Designing a nanobody against an Rhs family protein

A phenylalanine stands out from a helix in the middle of this site on an Rhs family protein from Gammaproteobacteria. A glycine and an arginine lie about a turn away, and around them are a loop, a second helix and a pair of strands. All structures and outcomes described here are computed predictions, and none comes from an experiment.

Target sequence: MVSGANGGSRALQVLPEFTNGRKAFEHYAKHSKGVVLGKKGNVKAKPGGADVPEFASYDAYVGAASSFWSPSARKGILEGTRADGSILRFEPSTGYFGVMRNGKISTFFRPDGDGLKYFKDQL

Starting nanobody: QLQLVESGGGLVQAGGSLRLSCTASGSTEFMGWFRQGPGKEREFVAVIFNGDGRTYYVDSVKGRFTISRDNAKNTLYLQMNSLKSEDTAVYYCAAKSAYSKSRLYWGKGTRVTVSS

Numbering runs sequentially along each chain and follows no antibody scheme. In the starting model, binder F30, F44, V47 and F49 gather around that phenylalanine, target F25. Binder D52 forms a salt bridge with target R22, binder Y56 lies against the strands, and CDR3 reaches the helix carrying target Y58 and D59. All mutations are in the binder, and each variant is built on and compared with the baseline, the best design so far.

R103->K, in CDR3, ranks worse and is dropped. The arginine grazes target Y58 and D59, while the lysine keeps the positive charge but grazes only Y58. Such faint contacts do little to explain the result.

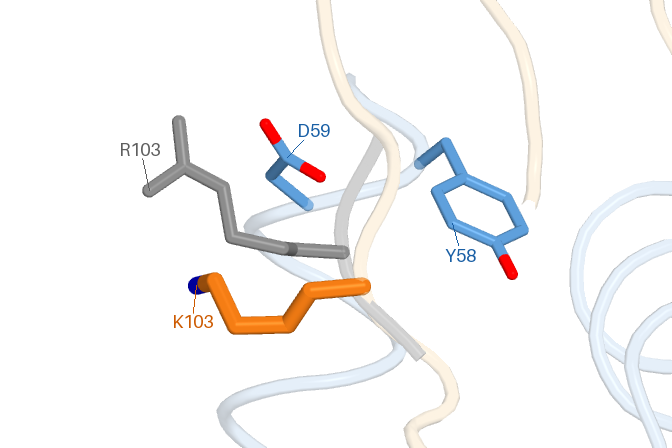
R103->K beside target Y58 and D59, with the old side chain gray, the new one orange and target residues blue. Only one of the repeated predictions is pictured each time, with dashes for its possible hydrogen bonds; some don't hold up in repeat predictions, and the text doesn't count them.

K96->Q, near the start of CDR3, ranks worse, so the lysine stays. Both side chains rest against target G21, and the glutamine adds a hydrogen bond to its backbone. Binder K101 and S102 gain packing on target N20 and E17, but binder S102 and L104 lose their backbone hydrogen bonds to target Y58 and D59. That looser hold on the helix may outweigh the gains.

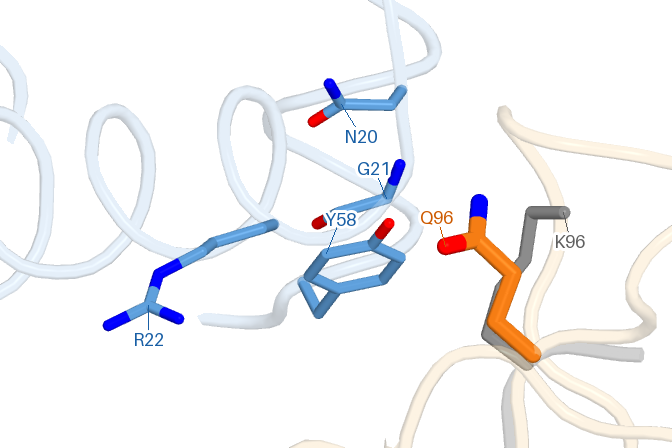
K96->Q with target N20, G21, R22 and Y58.

With F30->I, in CDR1, the design ranks far worse. The phenylalanine fits among target G21, F25 and Y58, whereas the isoleucine variant cannot be placed reliably on the target. Glycine leaves the helix backbone exposed, and a flat ring probably covers that surface better than a branched side chain.

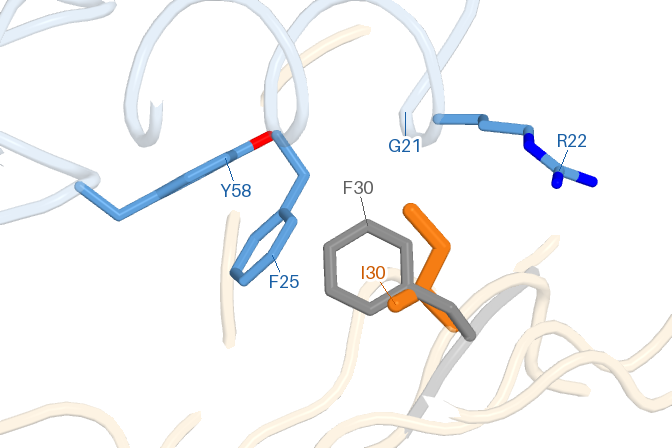
F30->I laid onto the baseline's pose, with target G21, R22, F25 and Y58.

R54->K, in CDR2, ranks about the same and is not adopted. The lysine gives up packing against target K39 but keeps the hydrogen bond to its backbone, and either residue puts a positive charge near target R22. The lost packing appears to matter little.

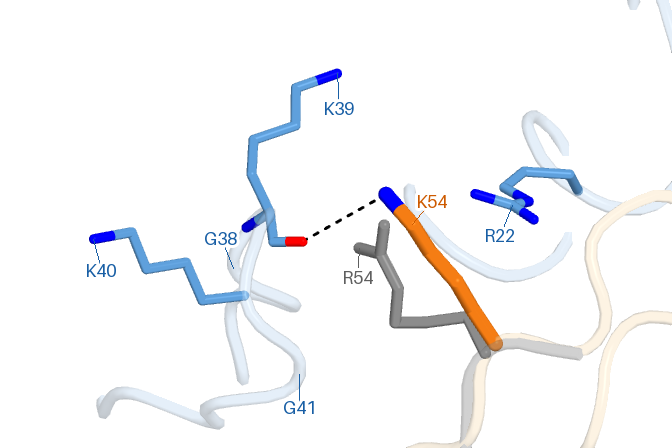
R54->K near target R22, G38, K39 and G41.

R54->K/S100->G/K101->P/S102->Q ranks better and becomes the baseline. Binder S102 touches target V62 and makes a backbone hydrogen bond to target Y58. The longer glutamine instead lies against target E17, F18 and A24, bonding to E17 through its own backbone and to the backbone of F18 through its side chain. Binder E29 also gains packing on target G21 and a hydrogen bond to the backbone of target R22.

Binder P101 only brushes target E17, where the lysine packs, position 100 makes no lasting contact either way, and K54 behaves as before. The glutamine's grip on the target loop is a plausible source of the gain, perhaps helped by glycine and proline reshaping CDR3, but the variant does not separate these effects.

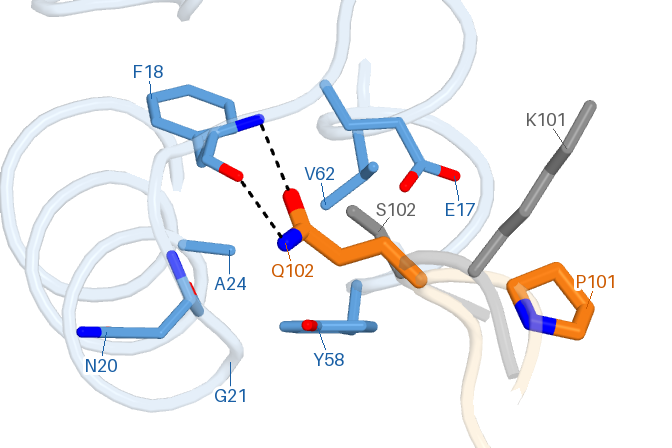
S102->Q and K101->P with target E17, F18, A24, Y58 and V62.

F30->L/F49->H/Y56->L/R103->L ranks far worse, and no dependable complex emerges. In the baseline, binder F30 and F49 flank target F25, binder Y56 covers target L37, G41 and V43, and binder R103 is peripheral. Shrinking so much aromatic surface at once probably undermines the interface, though no single mutation can be blamed.

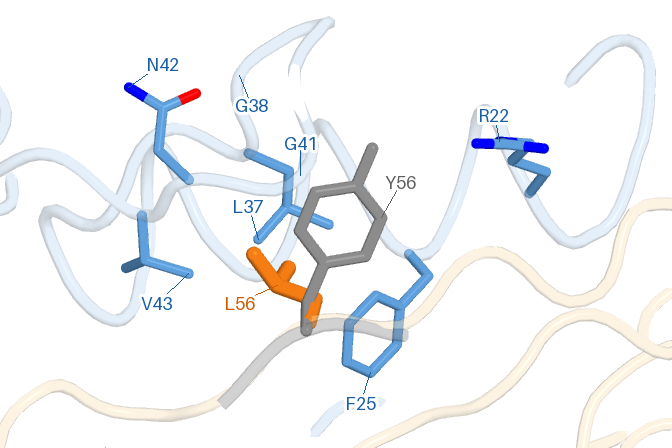
Y56->L laid onto the baseline's pose, with target L37, G38, G41 and V43.

The variant V47->E/F49->Y/P101->L ranks far worse. Its position on the target is uncertain, so only the old contacts offer clues. Binder V47 touches target F25, and binder F49 packs against target R22 and F25. A carboxylate and an added hydroxyl may be costly to bury there, and losing the proline could also alter CDR3.

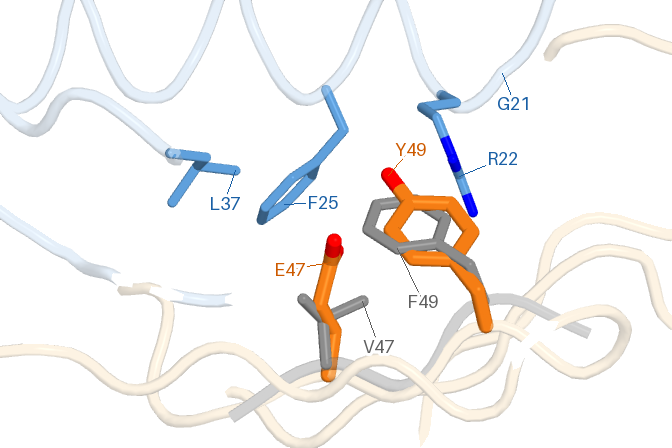
F49->Y and V47->E with target G21, R22, F25 and L37.

On its own, F49->N ranks far worse, leaving no trustworthy binding arrangement. A small polar amide presumably cannot replace this CDR2 ring against target F25 and the long side chain of target R22.

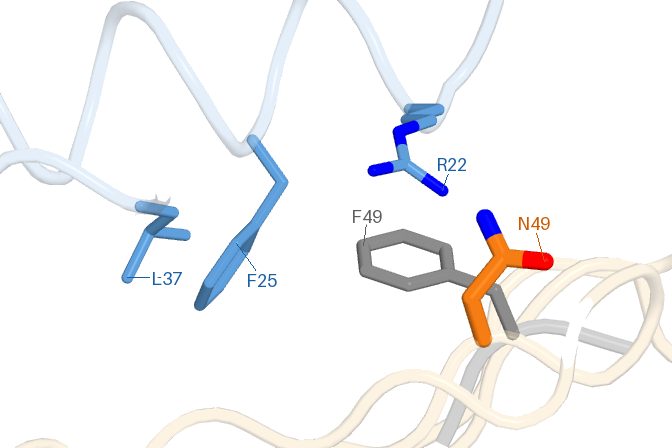
F49->N beside target R22, F25 and L37.

Y56->S/P101->L/Q102->D ranks far worse. The serine still reaches target L37 but loses target G41, V43 and the hydrogen bond to the backbone of target G38. The aspartate touches target E17 and V62 and bonds to target Y58, abandoning the glutamine's hydrogen bonds to the loop. Binder L101 stays marginal, and binder E29 loses its recently gained contacts. Weakening both flanks of the interface likely accounts for the fall.

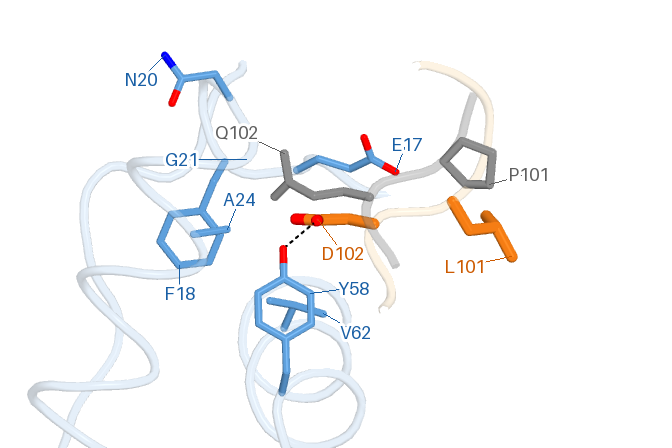
Q102->D and P101->L with target E17, F18, Y58 and V62.

Combining E29->R/D52->Q/Y56->F/P101->M gives a design that ranks far worse and has no reliable placement. The mutations remove the charge that pairs with target R22, the glutamate that bonds to the backbone of target G21 and R22, and the hydroxyl that bonds to the backbone of target G38. These polar contacts may help orient the binder, but their separate worth is unknown.

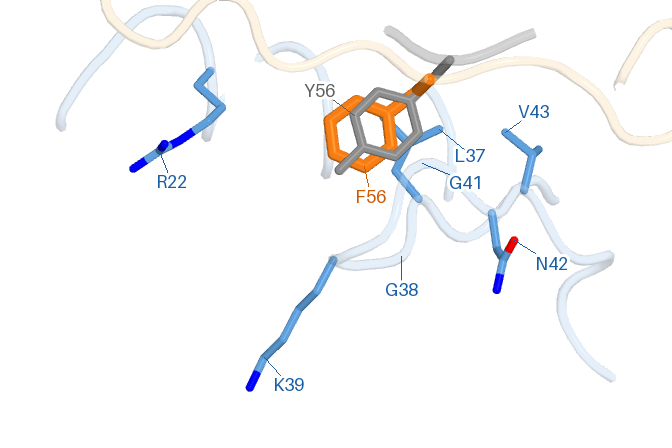
Y56->F among target L37, G38, G41 and V43.

E29->M/F30->Y/T55->R/R103->K also ranks far worse, with no convincing complex. Binder T55 and R103 only skim the target, while binder E29 and F30 both engage target G21. Suspicion therefore falls mainly on the CDR1 pair, where a hydrogen bond acceptor is lost and the ring gains a hydroxyl.

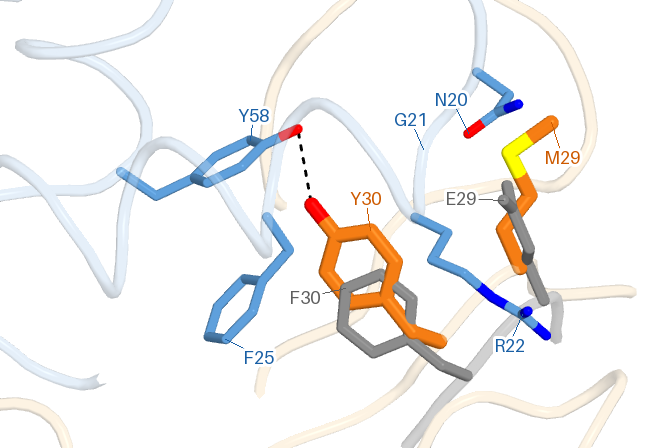
F30->Y and E29->M with target G21, R22, F25 and Y58.

T55->A/A98->L/R103->K ranks better, and all three mutations are carried forward. Their own contacts do not explain why: binder position 55 still grazes target G41, position 103 still grazes target Y58 and D59, and position 98 has no consistent partner. Elsewhere, binder Y56 gains a hydrogen bond to target R22. Since R103->K alone ranks worse in the starting design, either its effect depends on context or the other mutations offset it.

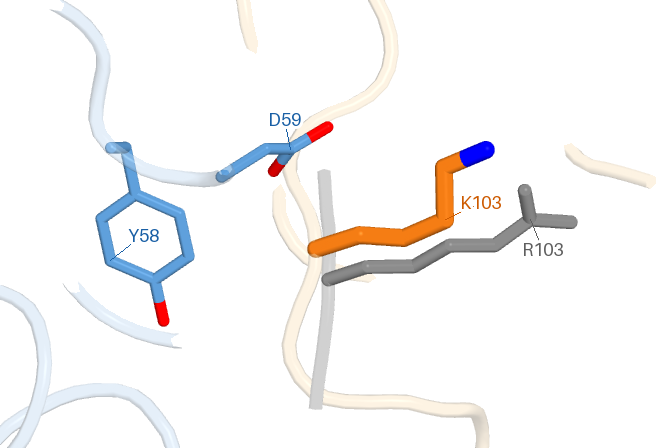
R103->K next to target Y58 and D59.

F30->Y by itself ranks far worse. The packing against target G21, F25 and Y58 gives way to a complex that cannot be modelled with confidence. Only a hydroxyl is added, which suggests that the tip of the ring has little room or no suitable polar partner.

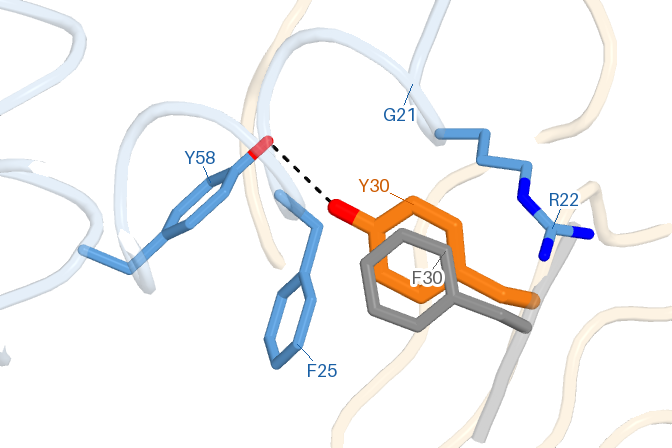
F30->Y with target G21, R22, F25 and Y58.

K96->Q, made on the current baseline, ranks better and is kept. The glutamine trades the lysine's packing on target G21 for a hydrogen bond to target Y58, while binder E29 loses its bond to the backbone of target R22. In the starting design the same mutation bonds to target G21 and costs CDR3 its backbone bonds to the helix, but here binder L104 keeps its bond to target D59. The remodelled CDR3 seems to let the amide find a more useful partner.

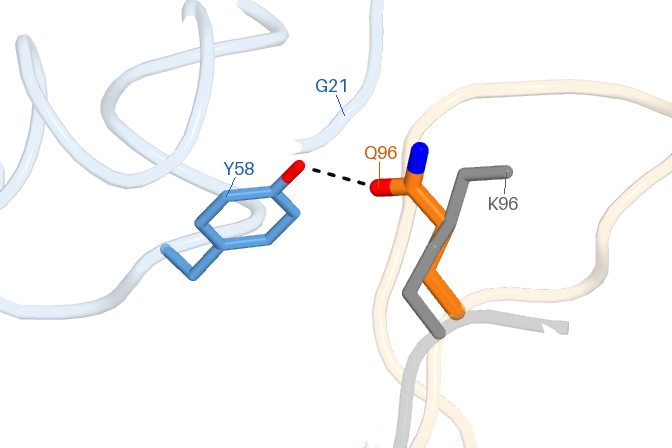
K96->Q with target G21 and Y58.

Restoring the starting residues with P101->K/Q102->S/K103->R ranks far worse. Binder K101 packs against target E17, binder S102 hydrogen bonds to target E17 and Y58, and binder W106 gains a bond to target D59, while position 103 stays peripheral. Gone are the glutamine's packing on target E17 and F18 and its bond to the F18 backbone. The new contacts apparently cannot make up for that fit, or for the shape the proline may impose.

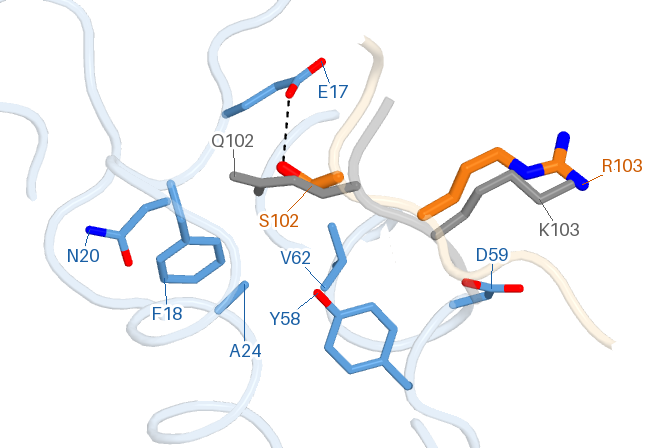
Q102->S and K103->R with target E17, F18, Y58 and D59.

F30->W ranks far worse. The tryptophan retains the packing against target G21, F25 and Y58 and adds a hydrogen bond to the G21 backbone, and binder E29 and Q96 gain contacts too. The contacts thus fail to explain the outcome, although the larger ring may strain a space suited to phenylalanine.

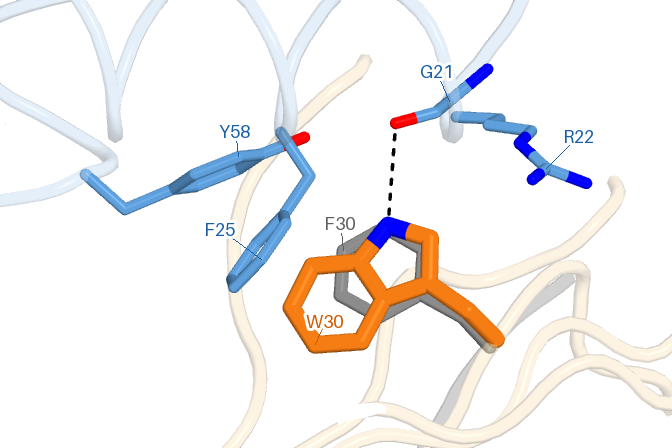
F30->W among target G21, R22, F25 and Y58.

With N50->T/A55->T/Q96->K/K103->R, the design ranks worse and the baseline stands. Binder positions 50, 55 and 103 have little or no target contact before or after. The clearest change is at binder position 96, where the lysine loses the hydrogen bond to target Y58 and merely brushes target G21. This agrees with the advantage of glutamine in the remodelled loop.

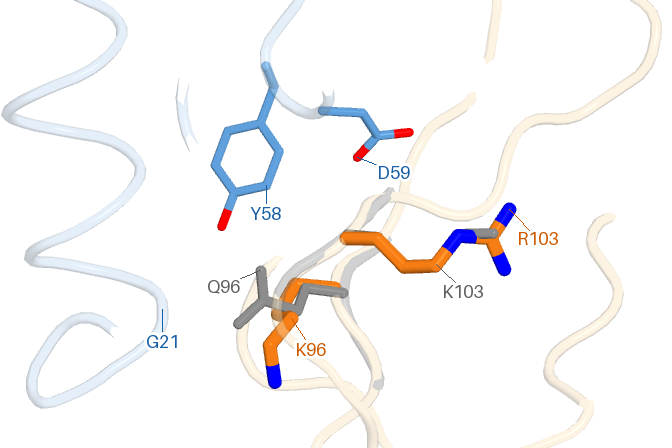
Q96->K and K103->R with target G21, Y58 and D59.

Q102->S/K103->E/L104->F ranks far worse, and the nanobody docks differently. Binder L104 packs against target Y58 and makes a backbone bond to target D59, but the phenylalanine lands on target V35, V43, K44 and A45. The serine just reaches target A45, and the glutamate finds no steady partner. Losing the hold on the target loop, bringing an acid near target D59 and enlarging the leucine could each contribute to the move.

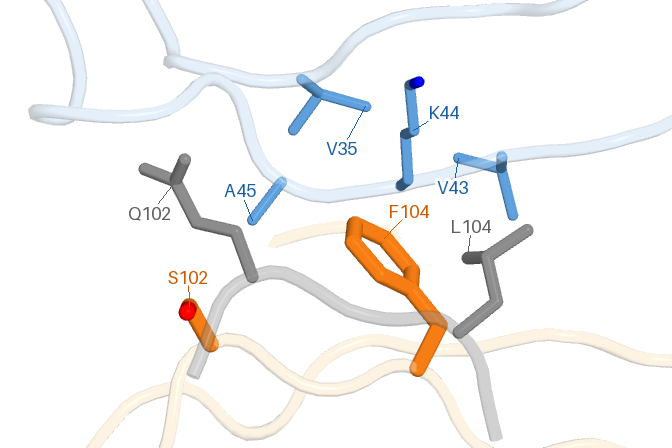
Q102->S and L104->F, with the baseline laid onto the variant's pose, beside target V35, V43, K44 and A45.

The best design overall carries R54->K/T55->A/K96->Q/A98->L/S100->G/K101->P/S102->Q/R103->K. It ranks far better than the starting nanobody, and its interface is predicted with confidence.

Final nanobody: QLQLVESGGGLVQAGGSLRLSCTASGSTEFMGWFRQGPGKEREFVAVIFNGDGKAYYVDSVKGRFTISRDNAKNTLYLQMNSLKSEDTAVYYCAAQSLYGPQKLYWGKGTRVTVSS

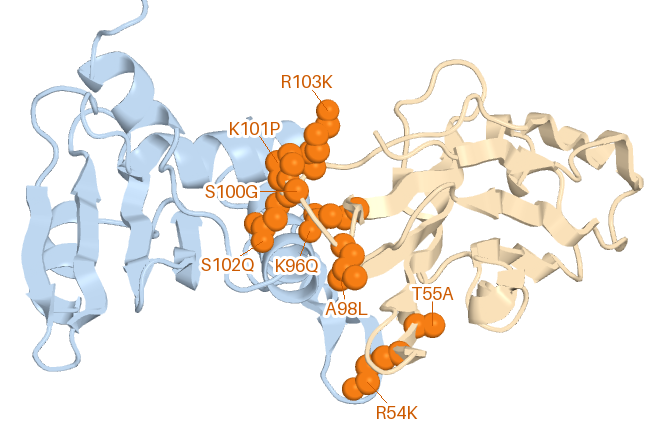
The whole final complex, with the target pale blue, the binder pale orange and side chains that differ from the start as orange spheres.

The predictions favor a binder that surrounds target F25 with nonpolar side chains, here F30, F44, V47 and F49. The evidence is most direct for binder F30, where isoleucine, tyrosine and tryptophan each rank far worse, and for binder F49, where asparagine does too. Beside this core, the favored designs keep binder Y56 on the target strands, D52 paired with target R22, and E29 bonded to the backbone of target G21, though these are changed only in combination. Lysine and arginine serve about equally at binder position 54.

In CDR3, the predictions favor glutamine at 102 against target E17 and F18, preceded by glycine and proline, and leucine at 104 against target Y58. Glutamine at binder position 96, bonded to target Y58, helps in the remodelled loop but not in the starting one. The changes to avoid are resizing the ring at binder position 30, putting polar or charged groups around target F25, and giving up the contacts with the target loop, even in exchange for hydrogen bonds elsewhere.